Researcher: Which surface of the target does this binder cover?

Modeller: A mostly helical face of EzrA, a regulator of bacterial cell division, where hydrophobic side chains lie among charged ones. None of these binders has been made or tested, so structures and outcomes alike are predictions.

Researcher: The target sequence is: MYDDEVRAREQLKEIQEFLKQCKNKMRTYKLPVITDNYFVQLSEANEAIEEVKKELDKKPIVINVLNTRVDTARDLVLKLYNTTNEMVRMAQCAEIAIVYGNRYRGYDEVDAGLDDARGKFFAGDYKKSLDLAIRTISLVDEDITKKLFNNEGY

The starting minibinder, our first template, is: SLNEAKADLGLLLLKIMRRGLISDDAFVVIRFVLLGGGMSISEQAAKIIAGIDEIIEALANSPEADDPETQEILRELREIRRRFARLKAEEDAQ

How do they meet?

Modeller: Binder helix 1 runs along the target's I96, Y100, R103 and L148, with binder D8 forming a salt bridge to R103. Helix 2 covers the target's T28, Y29, E95 and V99.

Researcher: What does L34->W in helix 2 do?

Modeller: It ranks far lower. Binder L34 rests against the target's V99, whereas the tryptophan variant has no reliable predicted placement. The indole ring may be too bulky for this spot.

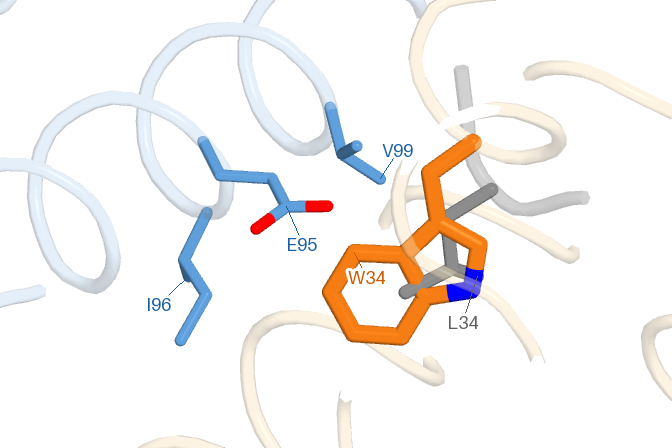
L34->W beside target E95, I96 and V99, with the old side chain gray, the new one orange and target residues blue. Each close-up shows one of several predicted models, with close polar atoms joined by dashes; some don't hold up in repeat predictions, and the text doesn't count them.

Researcher: And R31->I, in the same helix?

Modeller: That scores far below the template. Binder R31 forms a salt bridge with target E95, lies against Y29 and hydrogen-bonds to the backbone of Y29 and K30. Isoleucine offers neither charge nor side-chain hydrogen bonds, which probably explains why no dependable pose emerges.

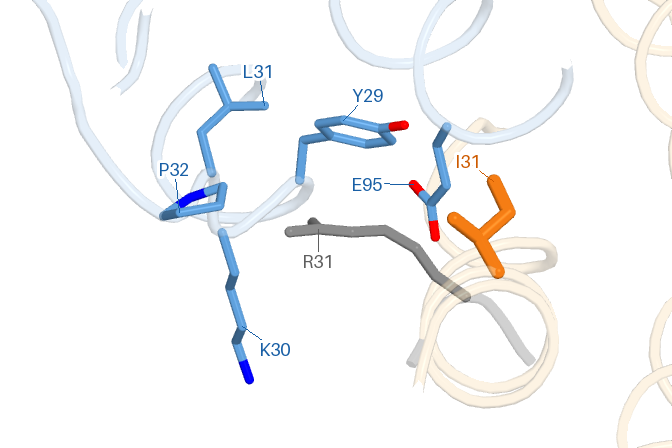
R31->I laid onto the template's pose, near target Y29, K30 and E95.

Researcher: How does K15->R in helix 1 fare?

Modeller: It comes out ahead in the prediction and becomes the template. Neither lysine nor arginine holds a lasting contact with the target. Elsewhere, binder R18 is no longer close to the like-charged target R89, and binder D25 loses its hydrogen bond to target T28. Less repulsion might help, but that is an indirect inference.

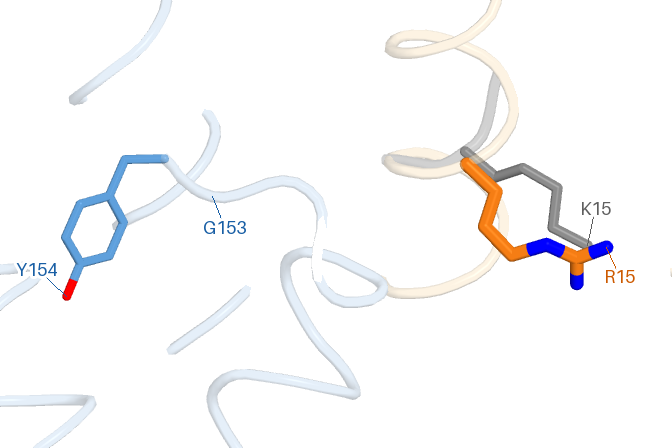
K15->R with target G153 and Y154.

Researcher: What about L11->V, also in helix 1?

Modeller: It ranks about level, so the template keeps leucine. Binder L11 touches target Y100, K147 and L148, while the shorter valine reaches only Y100. Binder F27 also loses contacts, but binder K6, L14 and F32 gain some, perhaps compensating.

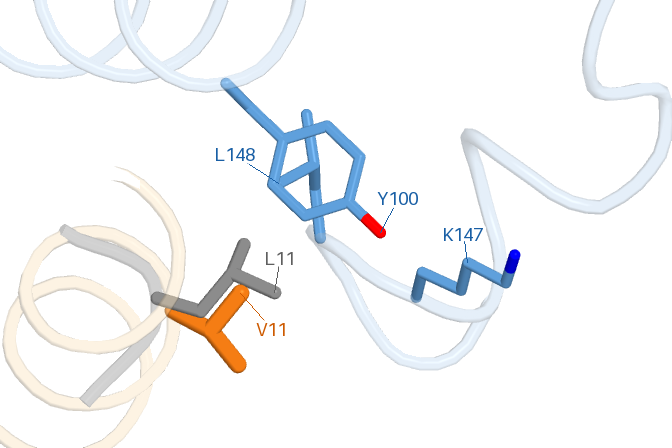
L11->V with target Y100, K147 and L148.

Researcher: And R18->H, further along that helix?

Modeller: The prediction is essentially unchanged, and arginine stays. Binder R18 hydrogen-bonds to the backbone of target L148, leans on F149 and pairs with E152. Histidine trades all that for a hydrogen bond to target R89, which suggests that arginine's contacts bring little net benefit.

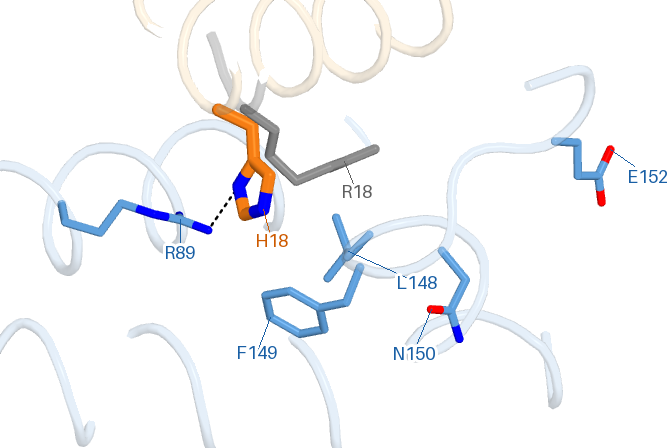
R18->H with target R89, L148, F149 and E152.

Researcher: What happens with A7->S in helix 1?

Modeller: It is computed to be strongly unfavorable. The methyl group of binder A7 sits against target Y100, and with serine the complex has no trustworthy pose. A hydroxyl may be costly to bury against that ring, and serine also favors helices less than alanine does.

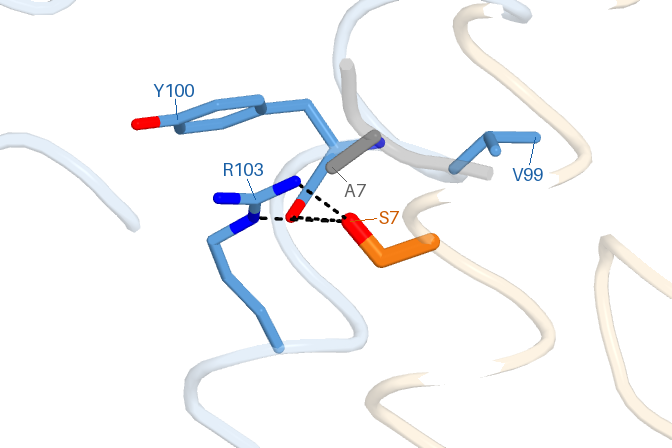
A7->S with target V99, Y100 and R103.

Researcher: How does R31->I do now that the template carries R15?

Modeller: Again it falls far behind in the prediction, with no settled pose. Arginine's links to target E95, Y29 and K30 seem just as necessary in this background.

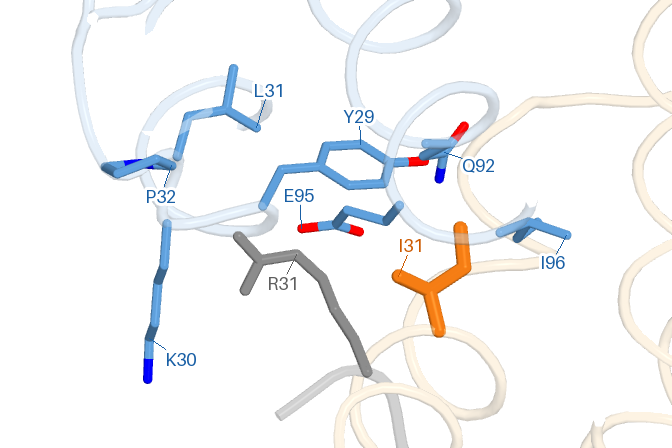
R31->I with target Y29, K30, Q92 and E95.

Researcher: What does L11->F give?

Modeller: A variant that ranks much lower. Leucine fits among target Y100, K147 and L148, but with phenylalanine the binder's position becomes uncertain. Since this template tolerates the smaller valine, the rigid ring plausibly crowds the site.

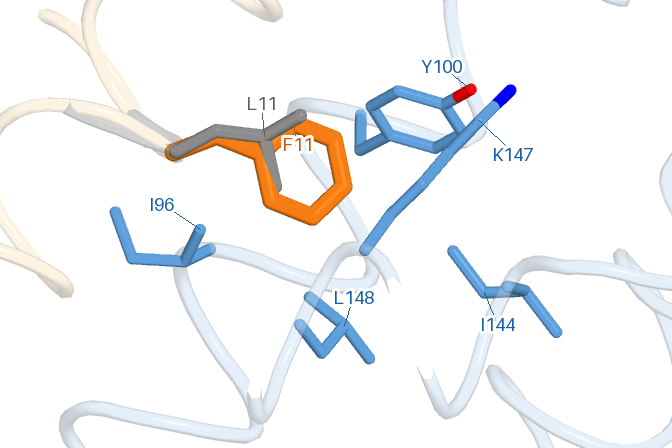
L11->F laid onto the template's pose, near target Y100, K147 and L148.

Researcher: And L34->G?

Modeller: It scores far below the template, and no convincing complex is predicted. Glycine removes the side chain that covers target V99 and may loosen helix 2. Taken with tryptophan, this suggests the position tolerates neither much more bulk nor much less.

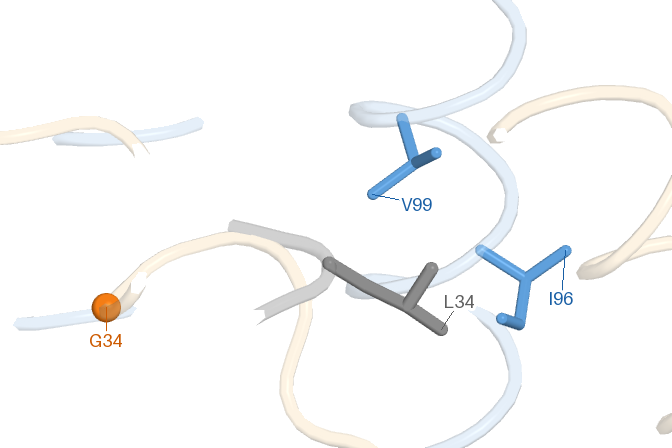
L34->G laid onto the template's pose, near target I96 and V99.

Researcher: What about V29->T in helix 2?

Modeller: It is computed to be favorable, and T29 joins R15 in the template. Neither residue steadily touches the target. Elsewhere, binder R19 gains a salt bridge to target E152, and binder L35 loses contact with target I98. Threonine is a polar counterpart of valine and may suit this position better, though the contacts don't establish why.

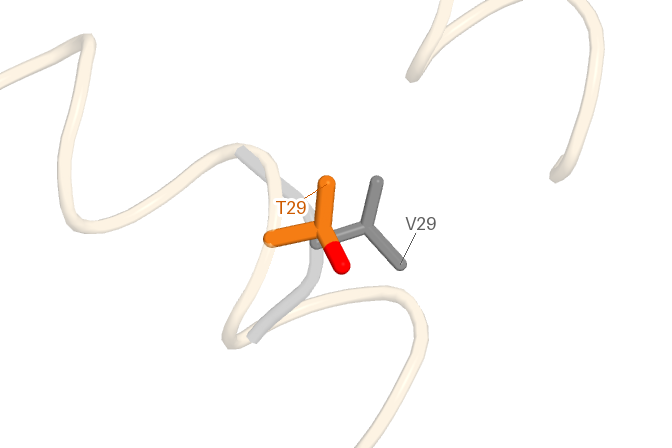
V29->T, with no target residue close enough to be drawn.

Researcher: How does the loop substitution L21->E fare?

Modeller: It ranks far lower. Neither side chain engages the target, yet binder N3, E4 and L11 lose their contacts with target N102, R103 and K147 respectively, while binder L35 gains hydrophobic ones. Leucine may help position the helices from within the binder, a job a charged glutamate would do poorly.

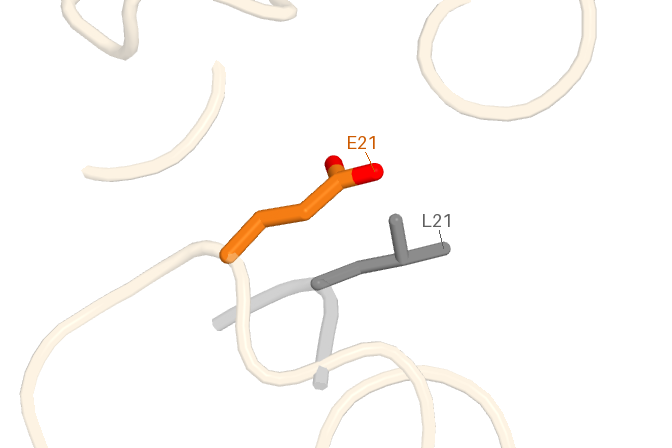
L21->E, with no target residue near enough to show.

Researcher: And L34->I?

Modeller: It comes out far behind in the prediction. Leucine's contact with target V99 gives way to an unresolved pose, although isoleucine is equally large and hydrophobic. Shape therefore seems to matter too: isoleucine branches next to the backbone, which may spoil the fit or strain the helix.

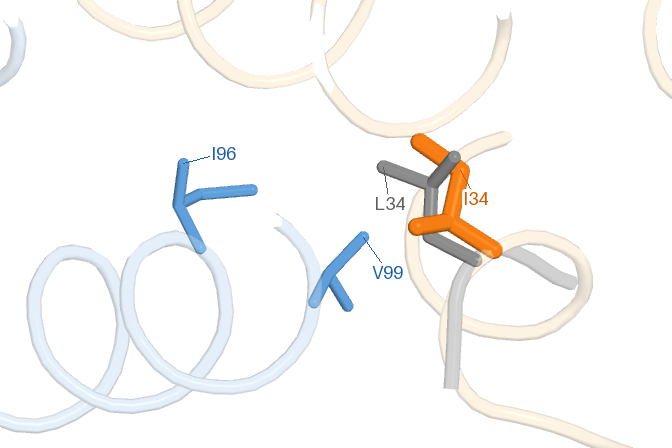
L34->I with target I96 and V99.

Researcher: What does R19->F in helix 1 do?

Modeller: It is computed to be highly unfavorable. Arginine's salt bridge to target E152 disappears, and phenylalanine finds no steady partner. The binder also shifts, losing its contacts from E4 to target R103, R18 to target L148, and D24 to target K25. The cost may lie in that wider movement as much as in the missing E152 pair.

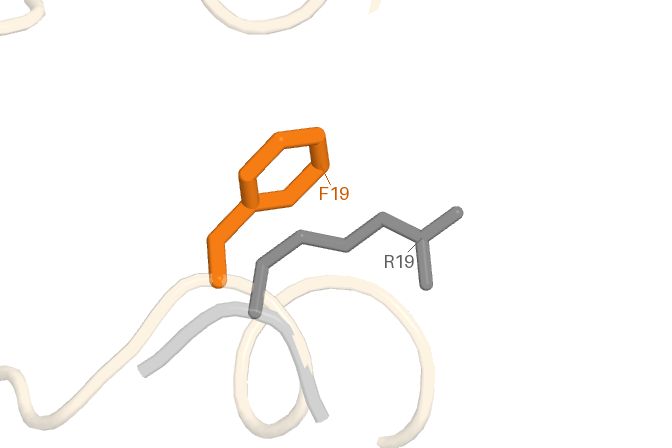
R19->F with the old binder laid onto the new pose and no target residue close enough to be drawn.

Researcher: What about its neighbor, with R18->N?

Modeller: That scores above the template and is carried forward with R15 and T29. Arginine's contacts with target L148 and F149 go, and asparagine only grazes target Q92. Binder A7 gains contact with target R103, and the backbone of binder L35 hydrogen-bonds to target R118. Those gains may outweigh the losses, which include the salt bridge from binder R19 to target E152. As histidine also suggested, position 18 seems not to need arginine.

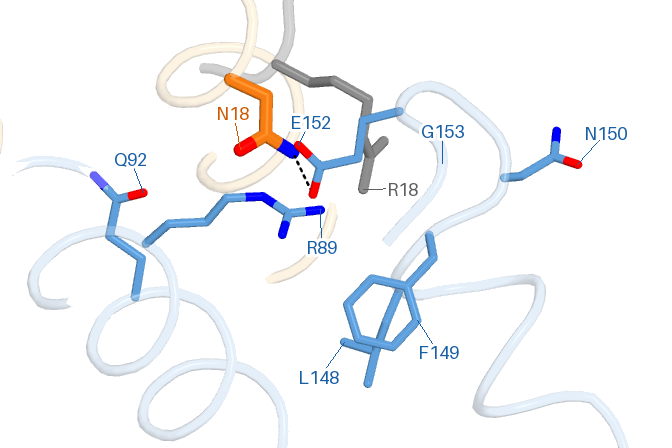
R18->N with target R89, Q92, L148 and F149.

Researcher: How does L21->E do on this template?

Modeller: Once more it ranks far lower, with neither residue holding onto the target. This time binder A7, L14 and R31 lose packing against target R103, Q92 and Y29 respectively, despite gains elsewhere. Both helices are disturbed, consistent with a structural role for the loop leucine.

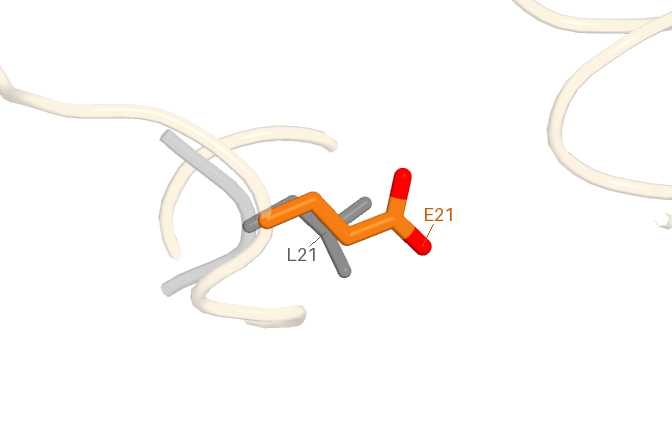
L21->E, with no target residue within drawing range.

Researcher: And D24->S in helix 2?

Modeller: It scores well below the template, by a large margin. Binder D24 now lies against target Y29, and serine makes no lasting contact. Binder A7 also comes away from target Y100 and R103, and binder L11 from K147, while binder L34 and L35 gain contacts. Aspartate may help seat the whole binder, though the distant losses have no clear explanation.

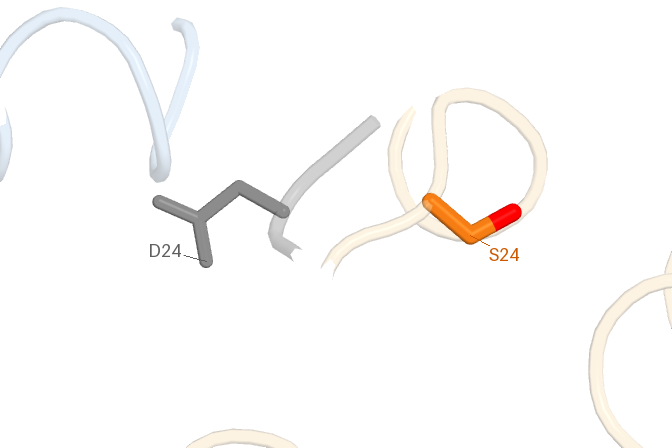
D24->S with the old binder laid onto the new pose and no target residue near enough to show.

Researcher: What does L11->V do with T29 and N18 in place?

Modeller: Here it comes out far behind in the prediction. Valine again keeps target Y100 but misses K147 and L148. This time nothing is gained in return, and binder A7 and L14 lose contact with target R103 and Q92. A substitution that is neutral on one template can be costly on another, perhaps here because binder position 18 no longer helps hold L148.

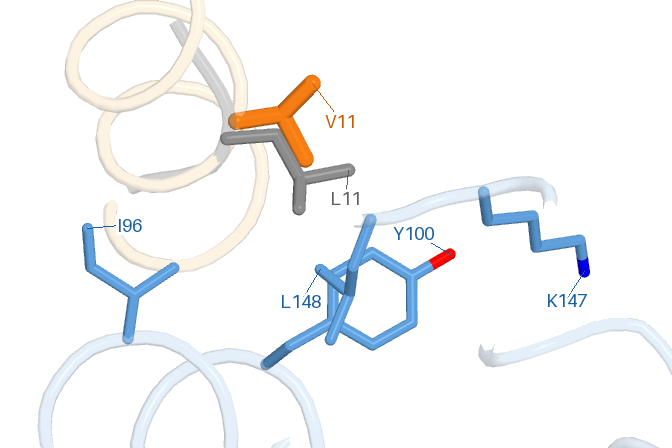
L11->V with target I96, Y100, K147 and L148.

Researcher: Which design is best overall?

Modeller: The one carrying K15->R, V29->T and R18->N. It ranks far higher than the start, and its interface is predicted with confidence. Its sequence is: SLNEAKADLGLLLLRIMNRGLISDDAFVTIRFVLLGGGMSISEQAAKIIAGIDEIIEALANSPEADDPETQEILRELREIRRRFARLKAEEDAQ

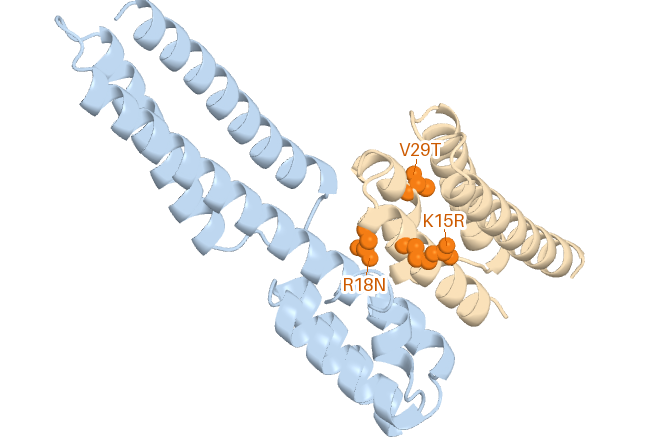
The whole final complex, with the target pale blue, the binder pale orange and the side chains that differ from the start as orange spheres.

Researcher: So what does this target want from a binder?

Modeller: On helix 1, the predictions favor a small nonpolar A7 against target Y100 and a leucine at 11 reaching Y100, K147 and L148. On helix 2, they favor D24 beside target Y29, an arginine at 31 for E95 and the Y29 backbone, and specifically leucine at 34 on V99. Binder N3, D8, L14 and L35 also contribute modelled contacts, but no variant probes them.

The gains come from positions that touch the target little or not at all, where R15, N18 and T29 are preferred. The predictions argue against serine at 7 or 24, aromatic rings at 11, 19 or 34, glycine at 34, isoleucine at 31 or 34, and glutamate in place of the loop's L21. Valine at 11 is at best neutral.